# A helical minibinder on the surface of a cold-shock protein

The starting design is an 83-residue minibinder that lays its second and third helices across the strands of a cold-shock protein from Streptomycetaceae. Every structure and outcome here is a computed prediction, with no experimental measurement behind it.

Target sequence: MSYDNKAEGQVKWFNSEKGFGFIAQDSEPDKPLPDVFVHYSAIIVEPGKYRELVDGQRVRFLITRGQKGLQAEEVEPLSKPVQGAHHRH

Starting design: MTKKERKFLFDAISRYLHKYERKGYSEKRIAELAYDFSERDFERKFGRKLSEKEMMDVMIEASFKFKPEMKLKKLAKKLGLNR

Predicted starting complex, target first:
């Protein structure tokens, strides 16, 4: 499987209630890349897992250039959210 | 969504994005507030609910245009403003 057009980055923020956020692409310090919009429907999850992301989570994804901006597709989490029970209140 | 409706929503989102950016809120909070207030203003103005797709379409466009404009304004202010 080729990684042509695949990008990596970190979730800048994601609002689970509204189902959207932005991913900061990995880039060289002197060559910043634009943020990429992510909708929950683009997230690849294992069976039984929620389609959500955590701020700072590392991800791999395809970038689609739409008429309205850059959107992520086939968003693959590269690390598990490790903060279980942090929202028991 | 009509052209008039889209322009109203886009303008509302843009205004709230700028407003809360000036107030120093985080990017996440700015987006959340702009979403909520623009949705409210739209529904009051036109008397109908926005679909999630309609809201997301306009939110994406406004957010992307806001980011480049924000960077350009900051740079221009640093280089060309003197008071």
């Amino acid at each position: 499987m080729s990684y042509d057009n695949k990008a990596e980055g970190q979730v800048k923020w994601f609002n689970s209630e509204k189902g959207f956020g932005f991913i900061a692409q990995d880039s060289e310090p002197d060559k910043p890349l634009p943020d990429v919009f992510v909708h929950y429907s683009a997230i690849i999850v294992e069976p039984g897992k929620y389609r959500e992301l955590v701020d700072g989570q590392r991800v791999r994804f395809l970038i689609t250039r739409g008429q309205k901006g850059l959107q992520a597709e086939e968003v693959e989490p590269l690390s598990k959210p490790v903060q279980g029970a942090h929202h028991r209140h | 969504m009509t052209k008039k409706e889209r322009k109203f929503l886009f303008d509302a989102i843009s205004r709230y994005l700028h407003k809360y950016e000036r107030k120093g809120y985080s990017e996440k909070r700015i987006a959340e507030l702009a979403y909520d207030f623009s949705e409210r203003d739209f529904e009051r103005k036109f008397g109908r609910k926005l679909s999630e797709k309609e809201m997301m379409d306009v939110m994406i466009e406004a957010s992307f245009k806001f980011k480049p404009e924000m960077k350009l304004k900051k740079l221009a202010k640093k280089l060309g403003l003197n008071r």

The target presents an aromatic face, formed by W13, F20, F22 and F37 and bordered by charged residues. From helix 2, the binder's K28 and A31 rest on W13, Y35 lies against K18 and F20, and E27 and D36 form salt bridges with K12 and K18. From helix 3, the binder's M56, I60 and F64 cover the phenylalanines, while K67 pairs with the target's D35. Each trial edits the best design so far, called the incumbent, and is compared with it.

## Along helix 2

In trial 1, E to R at position 27 of the binder is expected to lower affinity sharply. The glutamate pairs with the target's K12, although it also lies near the acidic D35. With arginine, no reliable pose emerges. Placing a positive charge beside K12 is a plausible cause, though the glutamate's shape may matter too.

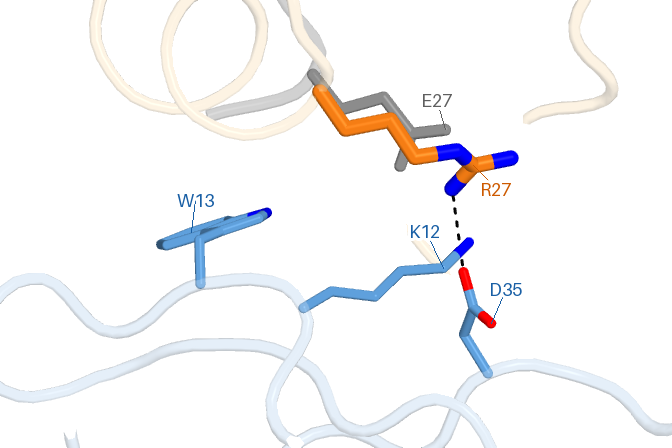
E to R at position 27 is shown near the target's K12, W13 and D35, with the old side chain gray, the new one orange and target residues blue. Here and below, any dashes link polar atoms that lie close in one sampled model; a bond that most other predictions lack is treated as absent in the text.

In trial 2, D to E at position 41 seems inconsequential for predicted binding. Neither acid keeps a steady contact with the target, so the extra length has little to act on. Elsewhere, the binder's K67 gains packing against the target's D35, without evident benefit.

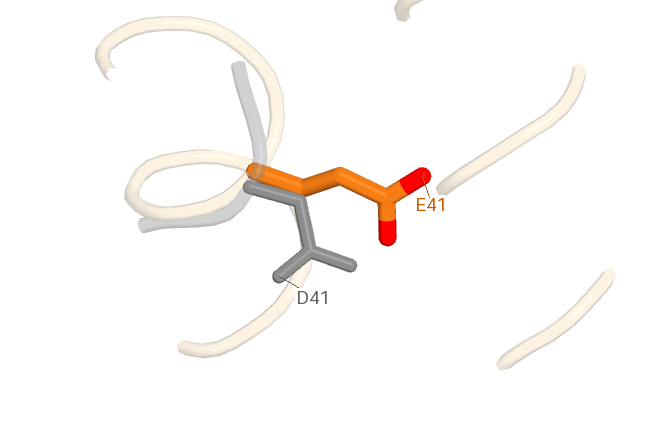
D to E at position 41 is shown, with no target residue near enough to draw.

## Helix 3 and the aromatic face

Trial 3 evaluates M to E at position 56, and this binder is predicted to bind more weakly than the incumbent. The methionine lies against the target's F20 and F37, whereas the glutamate variant cannot be placed with confidence. Burying a carboxylate against these rings probably costs hydration that nothing repays.

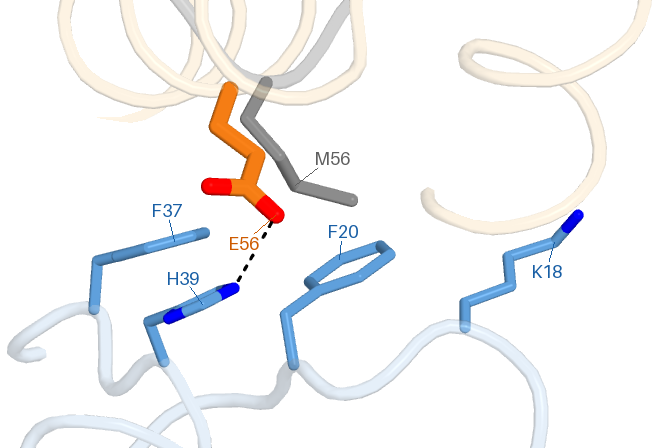
M to E at position 56 is shown with the target's K18, F20, F37 and H39.

Swap in I to G at position 60, as trial 4 does, and modelled binding ends up much like the incumbent's. Isoleucine contacts the target's F37, K68 and Q71, while glycine only grazes F37 and K68. The binder's D57 also loses K68, but its M59 gains F37 and its E32 gains K18, which may compensate for the missing side chain.

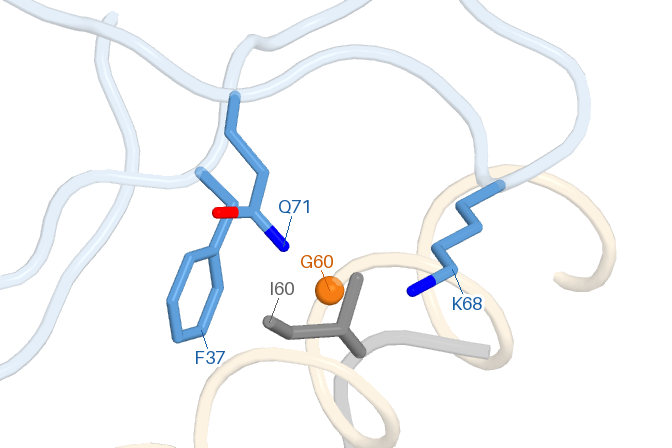
I to G at position 60 is shown with the target's F37, K68 and Q71.

In trial 5, S to E at position 63 is expected to leave affinity about intact. Serine scarcely reaches the target's F22, and the longer glutamate lies against it. The cost of bringing a charge near the ring may cancel the added contact.

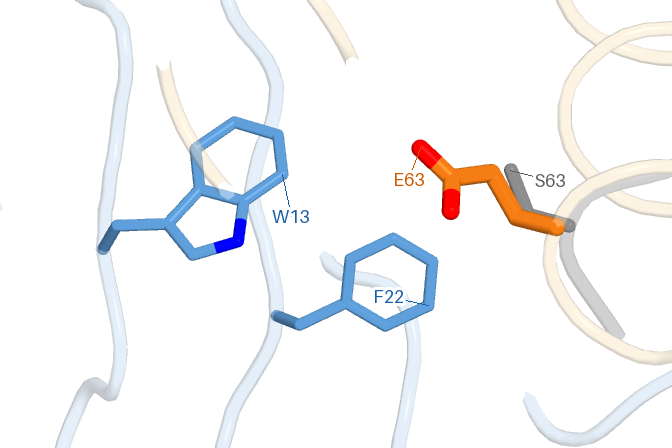
S to E at position 63 is shown with the target's W13 and F22.

In trial 6, F to W at position 64 appears to make little difference to predicted binding. Phenylalanine contacts the target's F22 and G69, while tryptophan keeps G69 and trades F22 for L70. The larger ring seems to exchange one nonpolar contact for another.

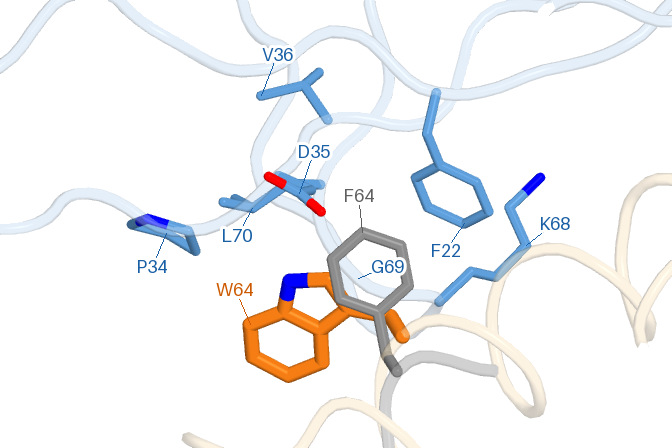
F to W at position 64 is shown with the target's F22, P34, D35, V36, K68, G69 and L70.

Trial 7 evaluates E to K at position 52 with S to T at position 63, and the binder is predicted to bind about as strongly as the incumbent. The glutamate only brushes the target's K18, H39 and Y40, and lysine makes no lasting contact. Threonine settles against F22, but perhaps covers too little of it to matter. The incumbent remains the starting design.

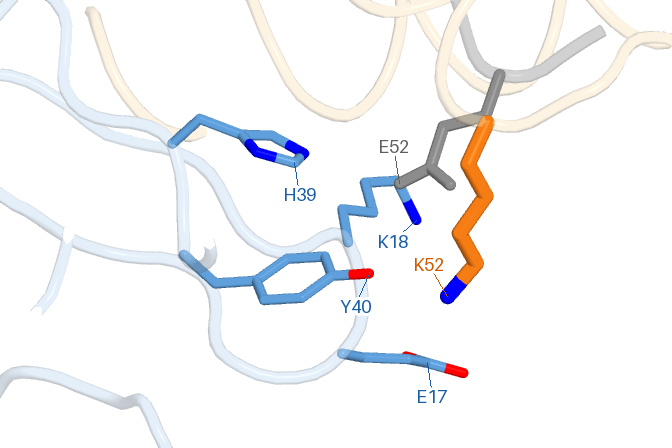
E to K at position 52 is shown with the target's E17, K18, H39 and Y40.

## Around the target's K68 and F22

Trial 8 swaps in R to K at position 6, E to T at position 27, M to K at position 59 and E to D at position 61, and the binder ends up far weaker in the prediction. In the incumbent, R6 of helix 1 grazes the target's K68, M59 grazes F20, and E61 rests against K68. The variant has no dependable pose. Removing the partner of the target's K12 at position 27 is a reasonable suspect, given trial 1, but no edit is isolated.

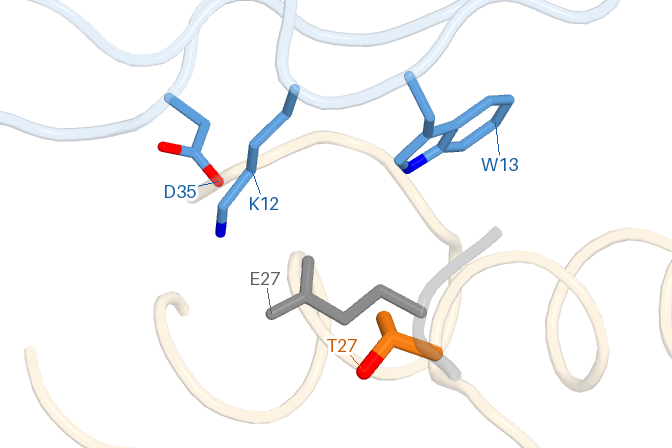
E to T at position 27 is shown with the target's K12, W13 and D35, the variant being laid onto the earlier design's pose.

In trial 9, R to K at position 6, M to F at position 56, D to E at position 57 and E to D at position 61 are together expected to lower affinity greatly. Again the complex cannot be modelled with confidence. Phenylalanine may be too bulky where methionine meets the target's F20 and F37. However, the other edits all alter residues that reach the target's K68, so the cause remains open.

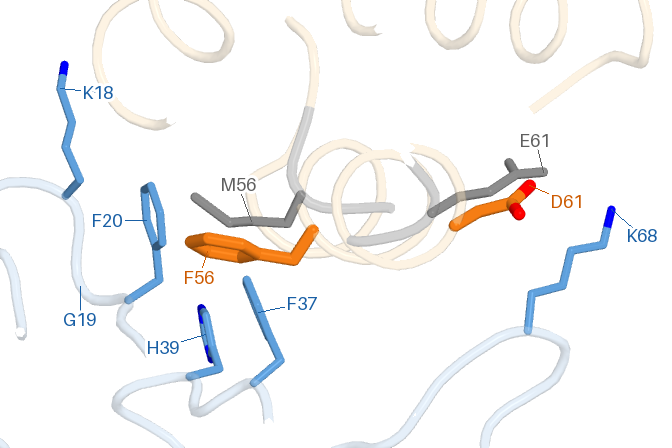
M to F at position 56 and E to D at position 61 are shown with the target's K18, G19, F20, F37, H39 and K68.

In trial 10, S to M at position 63 appears strongly favorable to predicted binding, and the variant becomes the incumbent. Methionine lies against the target's F22, which serine hardly reaches. Glutamate and threonine also meet that ring without benefit, so the gain probably depends on a side chain that is both long and nonpolar. Contacts change on helix 2 as well: the binder's E27 gains packing and a hydrogen bond with the target's W13, while its E32 loses a hydrogen bond to N15 and approaches the like-charged E17.

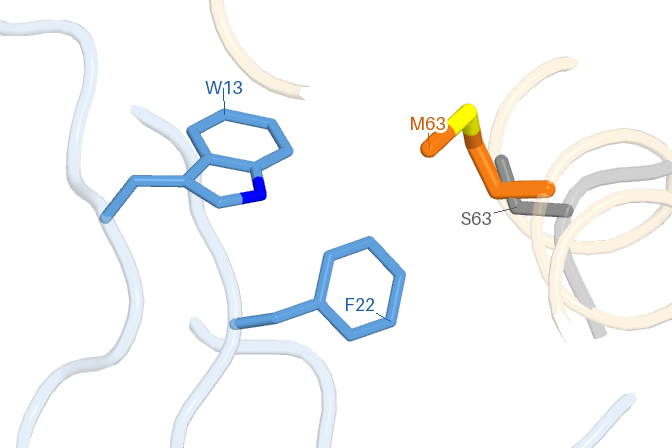
S to M at position 63 is shown with the target's W13 and F22.

## Around the target's F20 and W13

Trial 11 evaluates Y to L at position 35 in helix 2, and this binder is predicted to bind far more weakly than the incumbent. Tyrosine spans the target's K18 and F20, but leucine retains only F20, and the binder's M56 loses its contact with F37. Hydrophobicity alone seems insufficient here, where a broad ring can cover both the lysine's aliphatic stem and the phenylalanine.

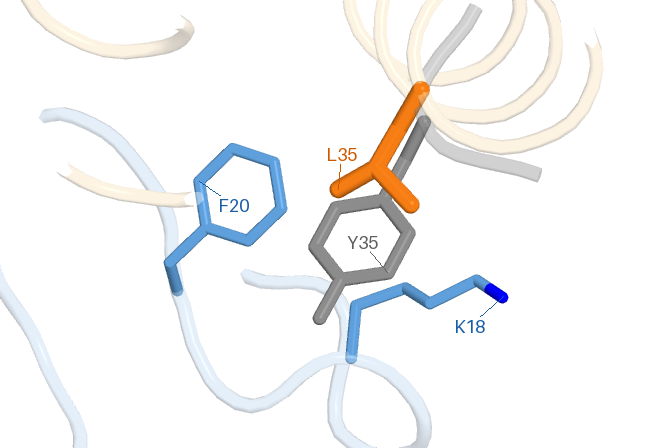
Y to L at position 35 is shown with the target's K18 and F20.

Swap in K to R at position 67 in helix 3, as in trial 12, and expected binding is about unchanged. Both residues form a salt bridge with the target's D35, lie against F22 and D35, and sit near the like-charged K12. Either long, positive side chain appears to serve.

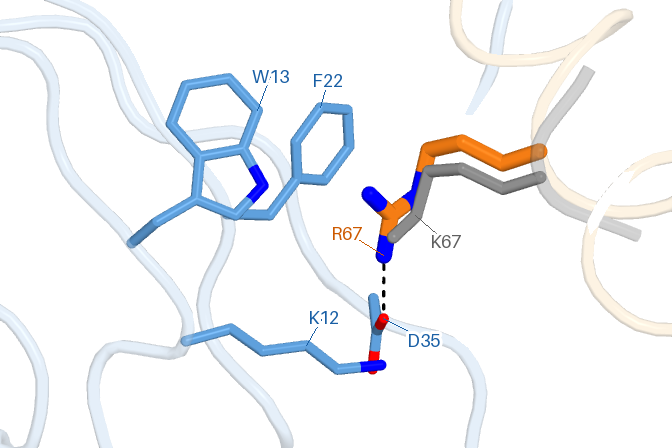
K to R at position 67 is shown with the target's K12, W13, F22 and D35.

In trial 13, E to L at position 27 is expected to lower affinity severely. In this incumbent the glutamate rests on the target's W13 and hydrogen-bonds to it, and the leucine variant finds no convincing pose. Leucine can neither accept that bond nor complement the nearby K12. Since arginine also fares badly, the site seems to favor the carboxylate itself.

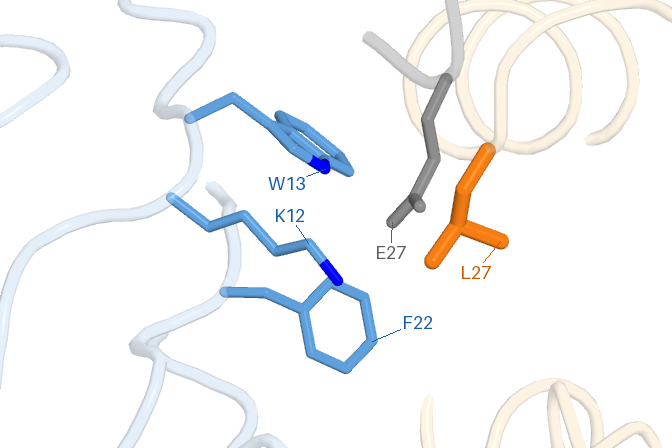
E to L at position 27 is shown with the target's K12, W13 and F22.

## The target's F37 and its neighbors

In trial 14, I to K at position 60 with F to D at position 64 seems favorable to predicted binding, and both edits pass into the new incumbent. Lysine keeps isoleucine's contact with the target's F37, adds packing on Q71, and hydrogen-bonds to the backbone of K68 and L70. Aspartate largely gives up the phenylalanine's packing on F22, F37, G69 and L70, and the binder's E61 leaves K68. The lysine's new bonds may outweigh these losses, although neither edit is tested alone.

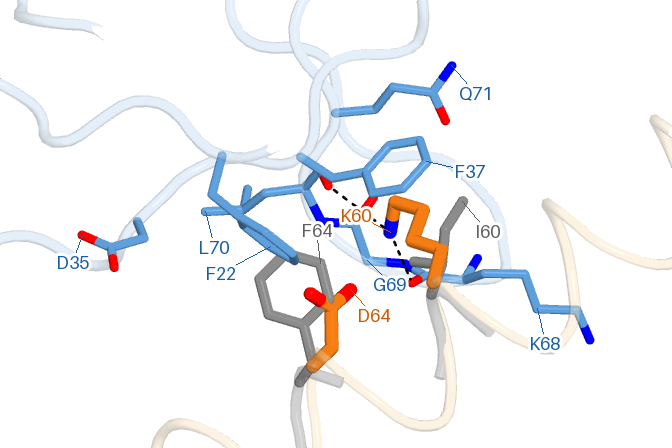
F to D at position 64 and I to K at position 60 are shown with the target's F22, D35, F37, K68, G69, L70 and Q71.

Trial 15 evaluates D to W at position 36 with M to Q at position 56, and the binder is predicted to bind much more weakly than the incumbent. No trustworthy pose results. Tryptophan cannot replace the salt bridge to the target's K18, and glutamine brings a polar amide to where methionine meets F20, F37 and H39. Either change could be responsible.

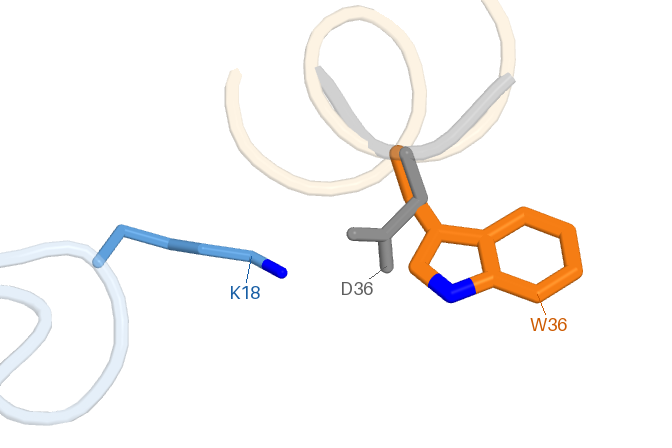
D to W at position 36 is shown with the target's K18, the variant being laid onto the earlier design's pose.

Trial 16 swaps in M to I at position 56, D to F at position 64, P to A at position 68 and K to R at position 74. The result is a stronger binder in the prediction, and all these edits are carried forward. Isoleucine preserves the contacts with the target's F20, F37 and H39, while the restored phenylalanine lies against F22, F37, K68, G69 and L70. The binder's K60 trades its backbone bonds and its packing on Q71 for a hydrogen bond to Q71, and its E61 returns to K68.

Binder positions 68 and 74 have no steady target contact before or after, though replacing proline might steady helix 3. The recovered aromatic packing is a plausible source of the gain, but the credit cannot be divided.

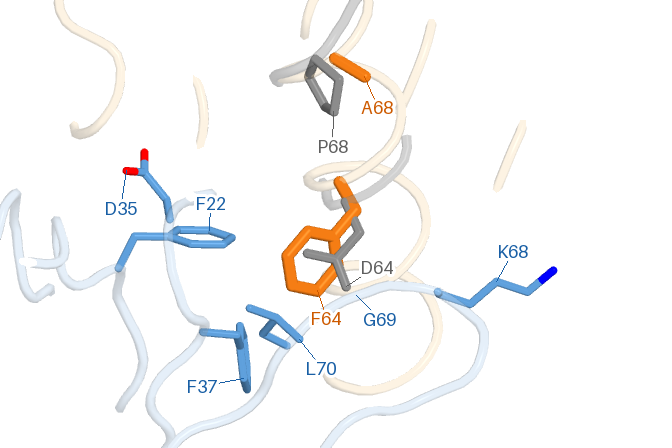
D to F at position 64 and P to A at position 68 are shown with the target's F22, D35, F37, K68, G69 and L70.

In trial 17, Y to H at position 35 and K to V at position 60 are together expected to lower affinity. Histidine keeps the target's K18 but loses F20, the reverse of leucine in trial 11. Valine keeps F37 but cannot hydrogen-bond to Q71. Both losses may contribute, and the incumbent stands.

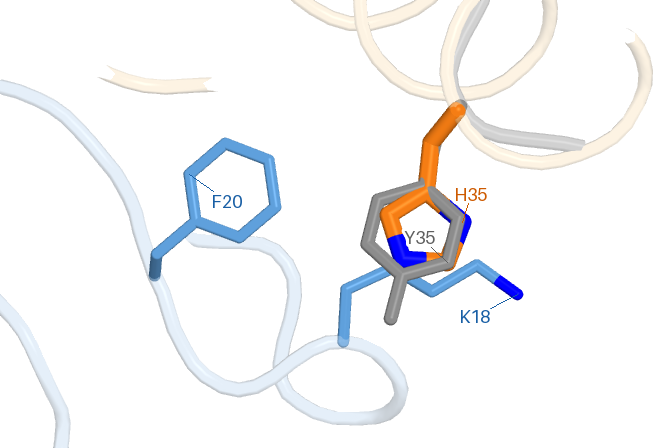
Y to H at position 35 is shown with the target's K18 and F20.

## What the target asks of a binder

The best design overall comes from trial 16 and is predicted to bind far better than the start, with a confidently modelled interface. It differs from the start in carrying I56, K60, M63, A68 and R74.

Final design: MTKKERKFLFDAISRYLHKYERKGYSEKRIAELAYDFSERDFERKFGRKLSEKEMIDVMKEAMFKFKAEMKLKRLAKKLGLNR

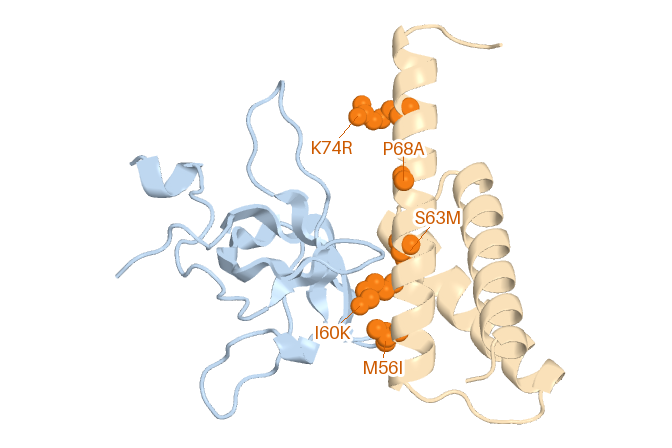
The final complex is shown with the target pale blue, the binder pale orange and the side chains that differ from the start as orange spheres.

The predictions favor nonpolar cover for the target's aromatic face. The clearest case is methionine at binder position 63, against the target's F22, where serine, threonine and glutamate offer less. Position 56 suits methionine or isoleucine over F20 and F37, and position 35 suits a tyrosine spanning K18 and F20. An aromatic ring fits position 64, although a design without one can still improve.

Around that face, the predictions favor specific polar partners. Binder position 27 calls for glutamate beside the target's K12 and W13, and position 67 for lysine or arginine facing D35. On less direct evidence, position 36 suits an acid facing K18, and position 60 a lysine that crosses F37 to reach Q71. The edits to avoid are those that remove the carboxylate at position 27, bring an acid to position 56, or shrink the tyrosine at position 35.